Engineer: The target is FAD synthase from a Nitrospirota bacterium.

Target sequence: MFCKRVREESLKKKLVVCAGTFDHLHLGHANFLKQAKVLGDELVVIVARDENVRHIKNILPEHNENERRESVEKTGIPDKAILGYTDKDIFKILENLKPDIIALGYDQRVSEEKIKERALLN

Starting minibinder: PPNGYLVVNQGDFPSEEALRVAVELIDIIFRAAQTGSYSDDDIKELARLVRWLKDNGVKPSFFESVAMFLRANGLEKLLEALKKVVN

A model of the two together, with the target as the first chain:
């Protein structure tokens, strides 16, 4: 009887991590997430916390961190979305998630004016 | 506003020290992309960090990723400084 199985100990899933604010999710965000996803086998997205965005950009996002995280998950593109670290703490990402690739993306200083322009066009 | 993204492959770095130095470089270029401005000191520091990374075995693919990011964000003096060191 052949009960021995080929051990899969050497088959490692390639983990991609990316981070961002993801306020007012749009096609640019979706394209970024899709590009990051194809770099590996799993994509974990780190959504910036409200406090960290306020500290860096001096304004709060329009949507709170939980709403932004949920919106990212609802795209169905990443395998997981979590609330994250500061934008500059790559070492905490490396220590906690041990990703094979980090895709550090477009930091949106999307003005409220541009958001209002898109809403008016709709 | 910043364009594109920087791909950081952990396999390009032979040590944790090399990755720590790369983080300092990433801080410079991300701030420059976010603000649209950078100083002569930023250019000198980028050149110093890139030279150290090259001399300490960081793979060319990392510098190619940095070059792509700098070009996508129109950071021409930083890109020129990078090219002078890696060539």
């Amino acid at each position: 009887m052949f009960c021995k199985r080929v051990r899969e100990e050497s088959l490692k899933k390639k983990l991609v991590v990316c981070a961002g604010t993801f306020d007012h999710l749009h096609l640019g965000h979706a394209n970024f997430l899709k590009q990051a996803k194809v770099l590996g086998d799993e994509l974990v997205v780190i959504v910036a916390r409200d406090e960290n965005v306020r500290h860096i950009k001096n304004i709060l996002p329009e949507h709170n961190e939980n709403e932004r995280r949920e919106s990212v998950e609802k795209t169905g593109i990443p395998d997981k979305a979590i609330l994250g670290y500061t934008d500059k703490d790559i070492f905490k990402i490396l220590e906690n998630l041990k990703p094979d690739i980090i895709a550090l993306g477009y930091d949106q200083r999307v003005s409220e004016e541009k958001i209002k322009e898109r809403a008016l066009l709709n | 506003p910043p364009n594109g993204y920087l791909v950081v492959n952990q396999g390009d770095f032979p040590s944790e020290e090399a990755l720590r130095v790369a983080v300092e470089l990433i801080d410079i270029i991300f701030r420059a992309a976010q603000t649209g401005s950078y100083s002569d000191d930023d250019i000198k520091e980028l050149a110093r960090l890139v030279r150290w990374l090259k001399d300490n075995g960081v793979k060319p693919s990392f510098f190619e990723s940095v070059a792509m990011f700098l070009r996508a964000n129109g950071l021409e003096k930083l890109l020129e400084a990078l090219k002078k060191v890696v060539n």

Analyst: Every structure and outcome here is computed, with effects judged by a prediction model's score for the interface and nothing measured in a lab.

Engineer: What does Gly4Met do in the binder's opening loop?

Analyst: It leaves predicted binding about the same. The binder has no reliable placement on the target with either glycine or methionine, so there are no contacts to compare. The starting design stays.

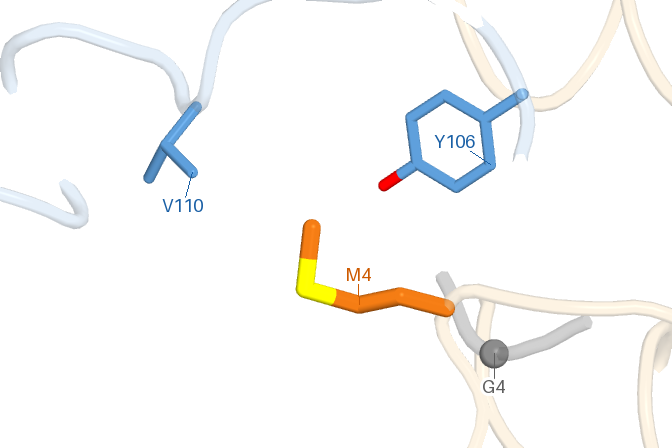
Gly4Met with target Tyr106 and Val110, showing the old side chain in gray, the new one in orange and target residues in blue. Dashes in these pictures mark polar contacts in a single prediction; only those that persist from model to model count as bonds in the text.

Engineer: And Gln34Glu, in the first helix?

Analyst: That is predicted to strengthen binding, and it is carried forward. The binder now settles into a defined position, where Glu34 forms a salt bridge with target Lys88, and both a backbone hydrogen bond and a packing contact with target Tyr106. Glutamate is close to glutamine in size, so its negative charge is the likely help.

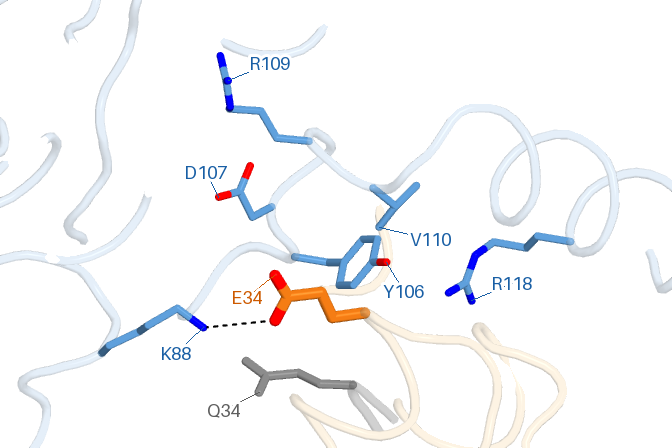
Gln34Glu with target residues including Lys88, Tyr106, Arg109 and Arg118.

Engineer: What about Ile26Trp in the same helix?

Analyst: By the score it is far inferior, so isoleucine stays. Binder Ile26 rests against target Ile90, whereas the variant cannot be placed with confidence. The bulky indole may not fit between the helix and the target.

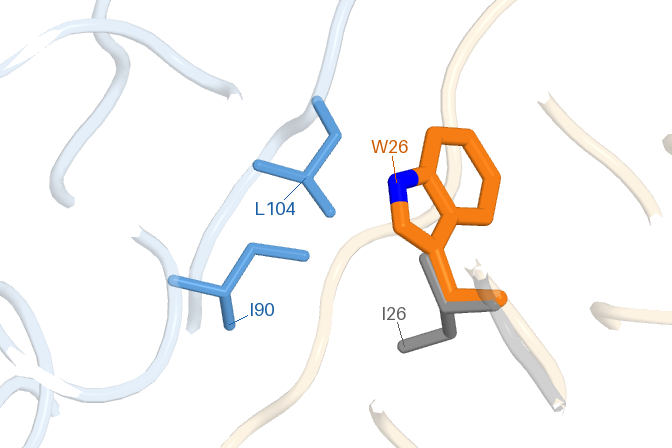
Ile26Trp overlaid on the earlier design's pose, with target Ile90 and Leu104.

Engineer: How does Val8Ala+Glu34Ile fare?

Analyst: The pair is predicted to weaken binding greatly and is dropped. Val8, in the binder's first strand, shares a backbone hydrogen bond with target Ile102, while binder Glu34 engages target Lys88 and Tyr106. After the replacements, the docking becomes uncertain. Isoleucine cannot form the salt bridge and alanine favors strands less than valine, so either could be responsible.

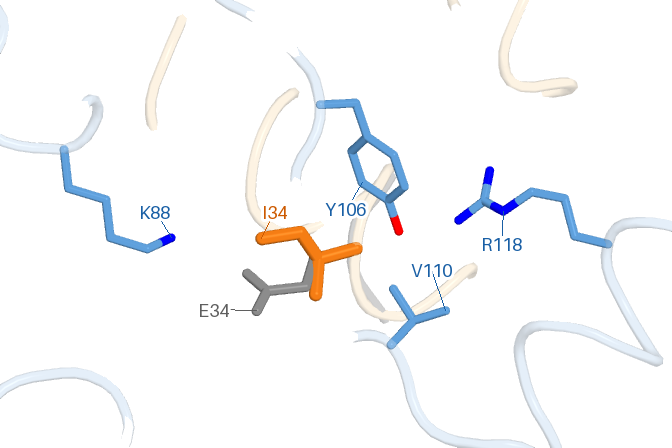
Glu34Ile overlaid on the earlier design's pose, with target Lys88, Tyr106, Val110 and Arg118.

Engineer: And Asn9Thr, one step along the strand?

Analyst: It scores as far inferior and is discarded. Binder Asn9 lies against target Ile101, but with threonine no dependable binding arrangement emerges. Threonine usually suits strands, and the contacts do not explain so large a loss.

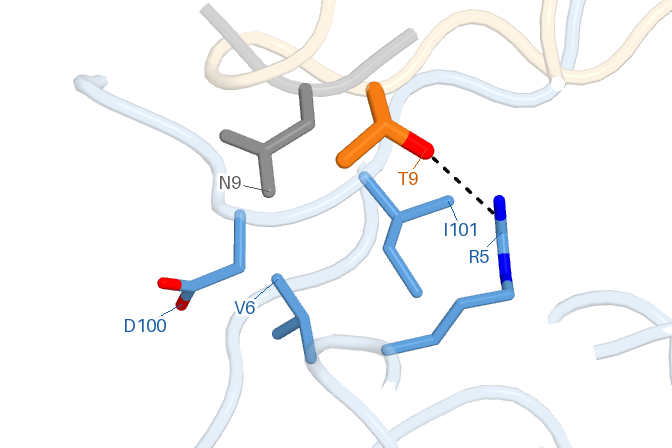
Asn9Thr with target Arg5, Val6, Asp100 and Ile101.

Engineer: What happens with Tyr5Met+Glu24Lys?

Analyst: Binding is predicted to strengthen, and both replacements join the best design so far. In the binder's loop, Tyr5 touches target Phe32 and Gln35 and hydrogen-bonds to the latter. Methionine gives up that bond but keeps both neighbors and also reaches target Ala36 and Ala103, suggesting that a flexible, nonpolar chain fits this patch. Binder Ala33 loses its backbone hydrogen bond to target Tyr106. Helix position 24 makes no consistent contact before or after, though its share of the gain cannot be separated out.

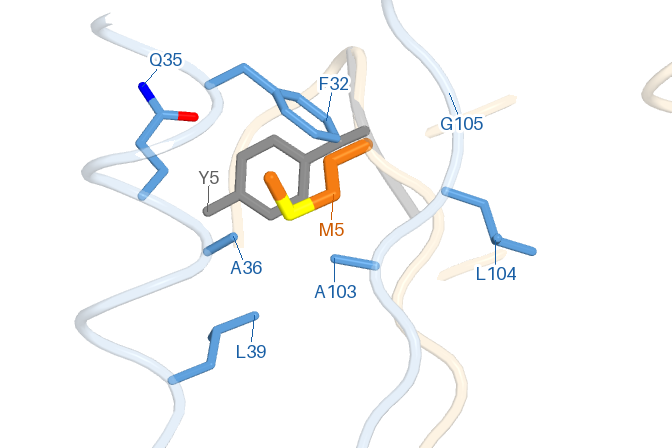
Tyr5Met with target residues including Phe32, Gln35, Ala36 and Ala103.

Engineer: What about Gln10Leu, in the loop after the strand?

Analyst: This variant is far superior by the score and becomes the best design so far. Glutamine offers only a main-chain hydrogen bond with target Asp100. Leucine preserves it and nestles against target Leu94, Asp100, Ile101 and Ile102. Covering that largely hydrophobic surface probably accounts for the gain.

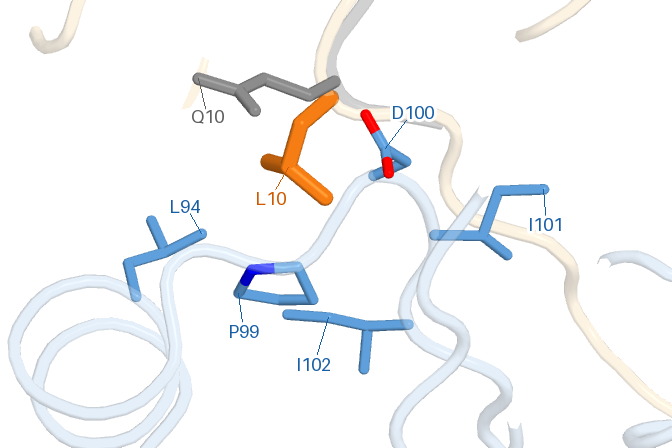
Gln10Leu with target Leu94, Pro99, Asp100, Ile101 and Ile102.

Engineer: How does Met5Phe compare?

Analyst: It is predicted to weaken binding, so methionine stays. Phenylalanine still meets target Phe32, Gln35 and Ala103 but misses Ala36. A rigid ring seems less able to follow this surface than a flexible chain.

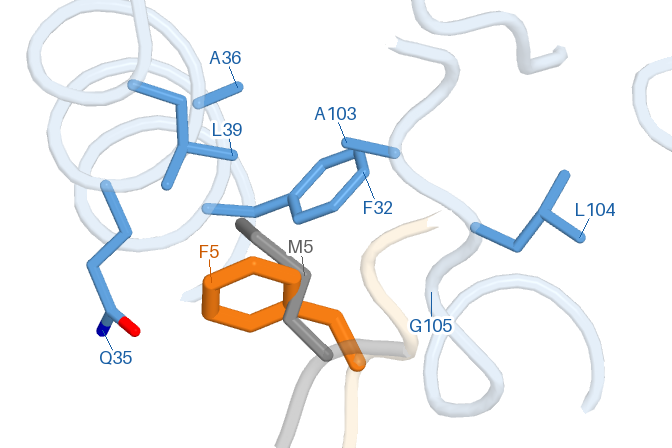
Met5Phe with target residues including Phe32, Gln35, Ala36 and Ala103.

Engineer: And Pro2Ser, near the binder's amino terminus?

Analyst: The score is essentially unchanged, and proline is retained. Proline has no lasting contact, while serine touches target Asn31 and makes a backbone hydrogen bond to target Gln35. Binder Ala33 also meets target Tyr106. Contacts from a presumably mobile chain end may be worth little.

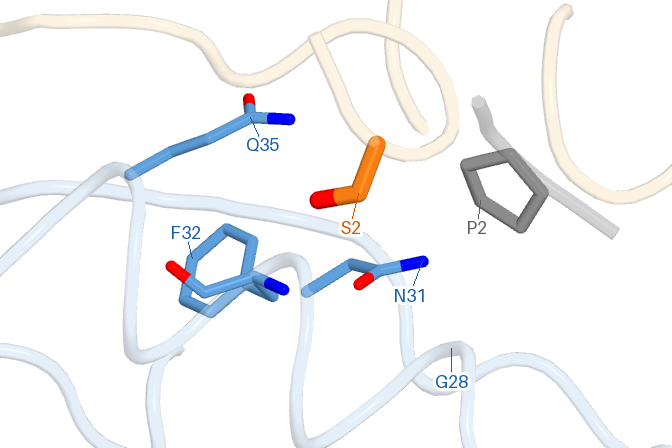
Pro2Ser with the old binder overlaid on the new pose, beside target Gly28, Asn31, Phe32 and Gln35.

Engineer: What does Pro2Asn do?

Analyst: Predicted binding again holds level, and the design stays as it is. Neither residue engages the target consistently, which fits a position that contributes little.

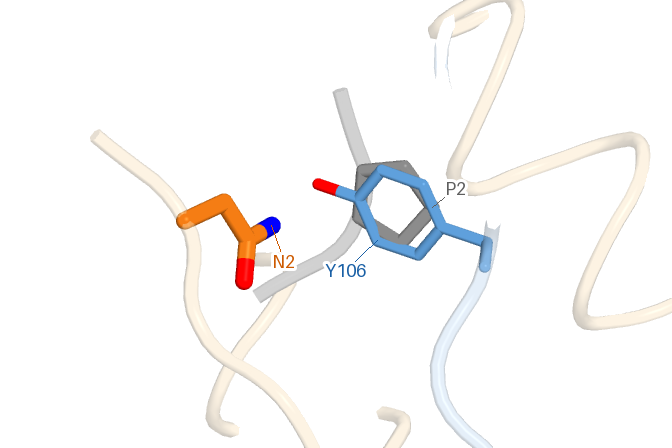
Pro2Asn with the old binder overlaid on the new pose, beside target Tyr106.

Engineer: What comes of Met5Arg+Val8Phe?

Analyst: Binding is predicted to weaken sharply, so neither is kept. Arginine touches target Phe32 and hydrogen-bonds to Gln35, but loses methionine's contacts with the target's two alanines. Binder Phe8 keeps the backbone bond to target Ile102 and adds packing there. The binder shifts: its Val7 and Ala33 gain target Ala103 and Tyr106 respectively, while its Leu6 and Leu10 lose their packing against target Leu104 and Ile101. Charge at a nonpolar patch, bulk in the strand, or both could be the cause.

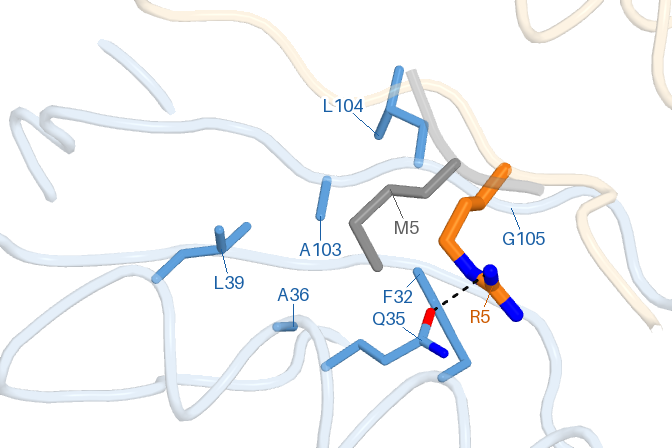
Met5Arg with target residues including Phe32, Gln35, Ala36 and Ala103.

Engineer: And Gly4Tyr+Met5Tyr?

Analyst: That pair is inferior by the score and is set aside. Binder Gly4 only grazes target Leu104, Gly105 and Tyr106, whereas the new Tyr4 leans on target Tyr106, as does binder Ala33. Binder Tyr5 keeps target Phe32 and Gln35 and restores the hydrogen bond to the latter, but misses target Ala36 and Ala103. That loss is a plausible cause, though the replacement at position 4 may also matter.

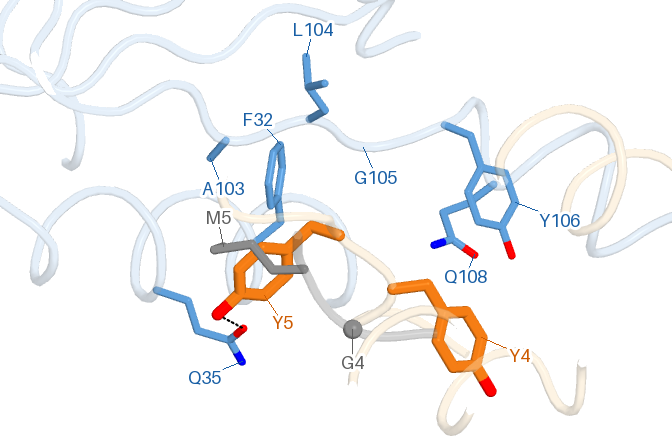
Gly4Tyr+Met5Tyr with target residues including Phe32, Gln35, Ala103 and Tyr106.

Engineer: Back on the helix, what about Val23Tyr?

Analyst: The prediction is weaker binding, so valine remains. Both side chains contact target Ile90 and Phe91, but with tyrosine the binder sits differently. The larger ring may push the helix aside without finding a new partner.

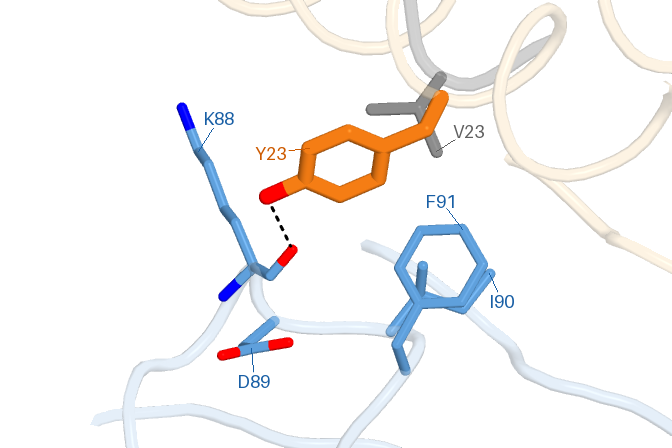
Val23Tyr with target Lys88, Asp89, Ile90 and Phe91.

Engineer: How does Leu6Met+Asn9Met turn out?

Analyst: It is far inferior by the score, and neither strand replacement is adopted. Binder Met6 keeps the backbone bond with target Leu104 but loses leucine's packing against it. Binder Met9 touches target Ile101, as asparagine does, and the binder moves on the target. The lost packing may matter, but the two effects cannot be separated.

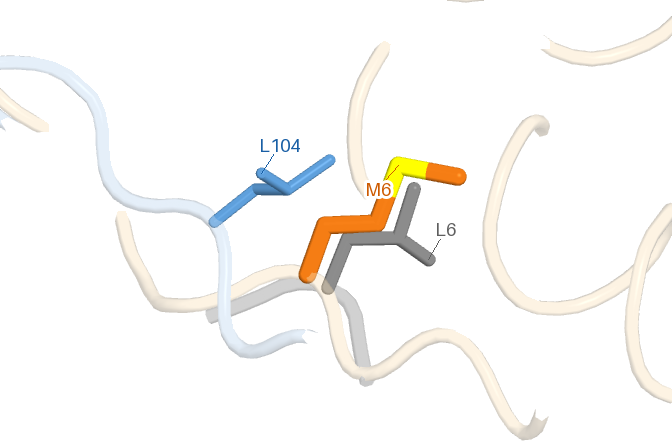
Leu6Met with target Leu104.

Engineer: And Pro2Glu+Leu6Phe?

Analyst: Together they are predicted to weaken binding, and both are dropped. Binder Glu2 just brushes target Tyr106, where proline has no regular partner. Binder Phe6 retains both the backbone bond and the packing with target Leu104, while binder Leu10 trades target Ile101 for Pro99. The ring might disturb how the strand sits, although this pair does not isolate it.

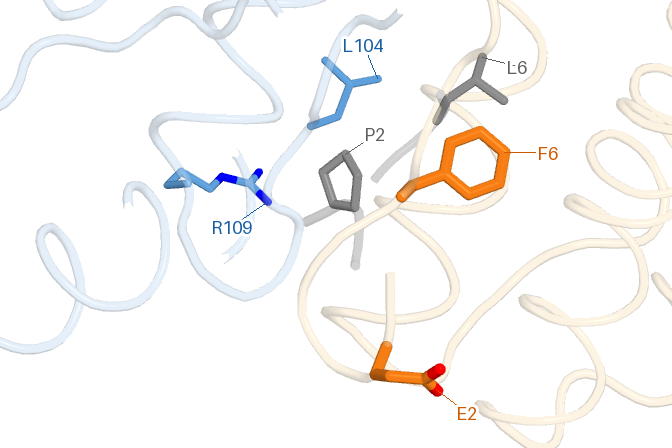
Pro2Glu+Leu6Phe with target Leu104 and Arg109.

Engineer: What is the effect of Ile26Glu?

Analyst: The score rates it inferior, so isoleucine stays. In the best design so far, Ile26 lies against target Leu104. Glutamate does too, but binder Val23 loses touch with target Phe91. Placing a carboxylate against a hydrophobic side chain probably costs it favorable contact with water.

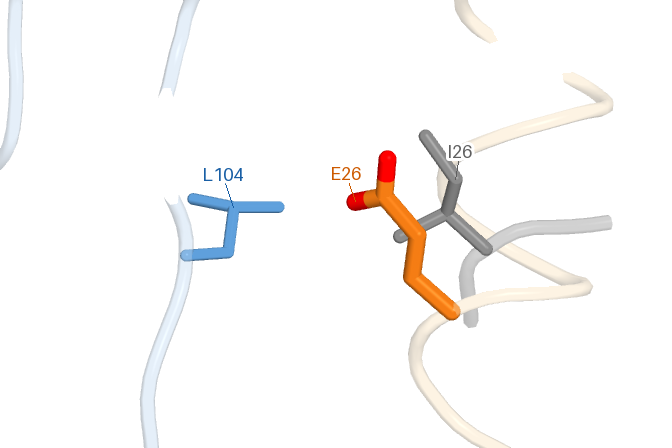
Ile26Glu with target Leu104.

Engineer: What about Val8Leu+Leu19Ile?

Analyst: This variant is predicted to weaken binding and is not kept. Binder Leu8 holds the backbone bond to target Ile102 and adds packing with target Ile102 and Leu104. On the binder's helix, Leu19 touches target Phe91 and Leu94, but isoleucine reaches only Leu94.

The binder also repositions. Its Leu10 swaps target Ile101 for Pro99 and its Ala33 gains target Tyr106, while its Leu6 and Val23 lose their packing with target Leu104 and Phe91 respectively. Either change in shape could be unsettling the neighboring contacts.

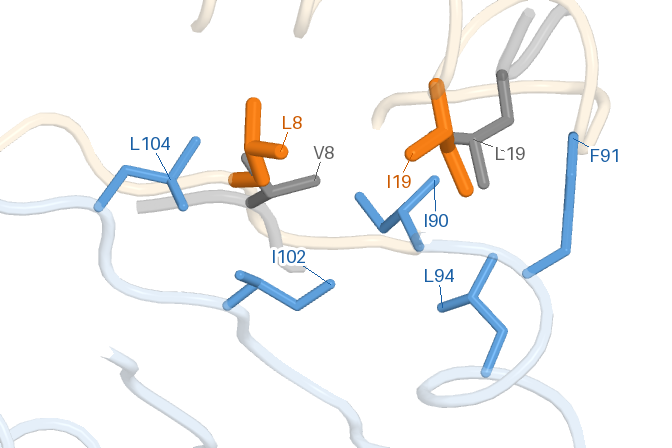
Val8Leu+Leu19Ile with target Ile90, Phe91, Leu94, Ile102 and Leu104.

Engineer: And Leu6His?

Analyst: Predicted binding weakens greatly, and leucine stays. Binder Leu6 both pairs its backbone with target Leu104 and rests against it, while histidine leaves the binder without a convincing placement. A polar ring is probably a poor partner for that hydrophobic residue.

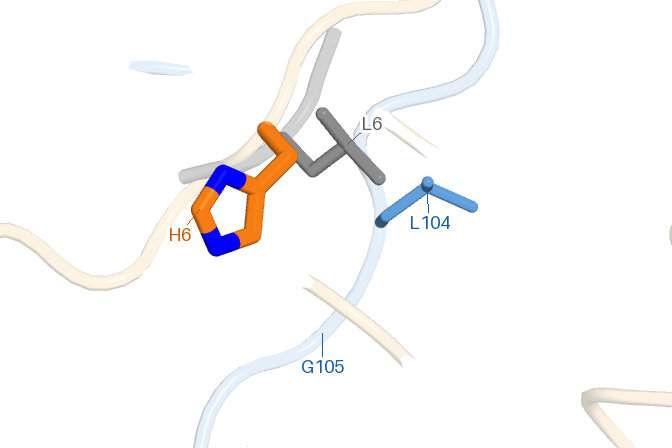
Leu6His with target Leu104 and Gly105.

Engineer: Which design is best overall?

Analyst: The one carrying Tyr5Met+Gln10Leu+Glu24Lys+Gln34Glu. It is far superior to the start by the score, and its interface is predicted with confidence.

Final sequence: PPNGMLVVNLGDFPSEEALRVAVKLIDIIFRAAETGSYSDDDIKELARLVRWLKDNGVKPSFFESVAMFLRANGLEKLLEALKKVVN

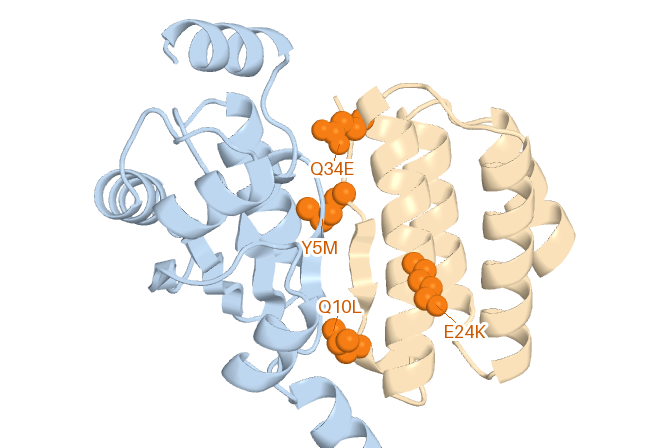
The final complex, with the target in pale blue, the binder in pale orange and side chains that differ from the start as orange spheres.

Engineer: So what does this target want from a binder?

Analyst: The predictions favor backbone pairing surrounded by well-fitted hydrophobic side chains. Binder Leu6, Val8 and Leu10 hydrogen-bond to the main chain of target Leu104, Ile102 and Asp100, while binder Val7 and Asn9 touch target Leu39 and Ile101. Leucine at binder position 10 gives the clearest gain. At the strand's other end, flexible methionine is favored at position 5, reaching target Phe32, Gln35, Ala36 and Ala103.

On the binder's helix, Glu16, Leu19, Arg20 and Val23 gather around target Phe91, and Ile26 and Phe30 cover target Leu104. The predictions favor keeping aliphatic side chains at positions 23 and 26. Glutamate is favored at binder position 34, although its early salt bridge is not among the final design's contacts.

In the binder, the predictions argue against phenylalanine at 5, histidine at 6, threonine at 9, large rings at 23 or 26, and negative charge at 26. Other residues at 8 lose out too, but only ever alongside a second replacement, and position 2 tolerates serine or asparagine without benefit. An added contact appears to be worth little if the existing packing is disturbed.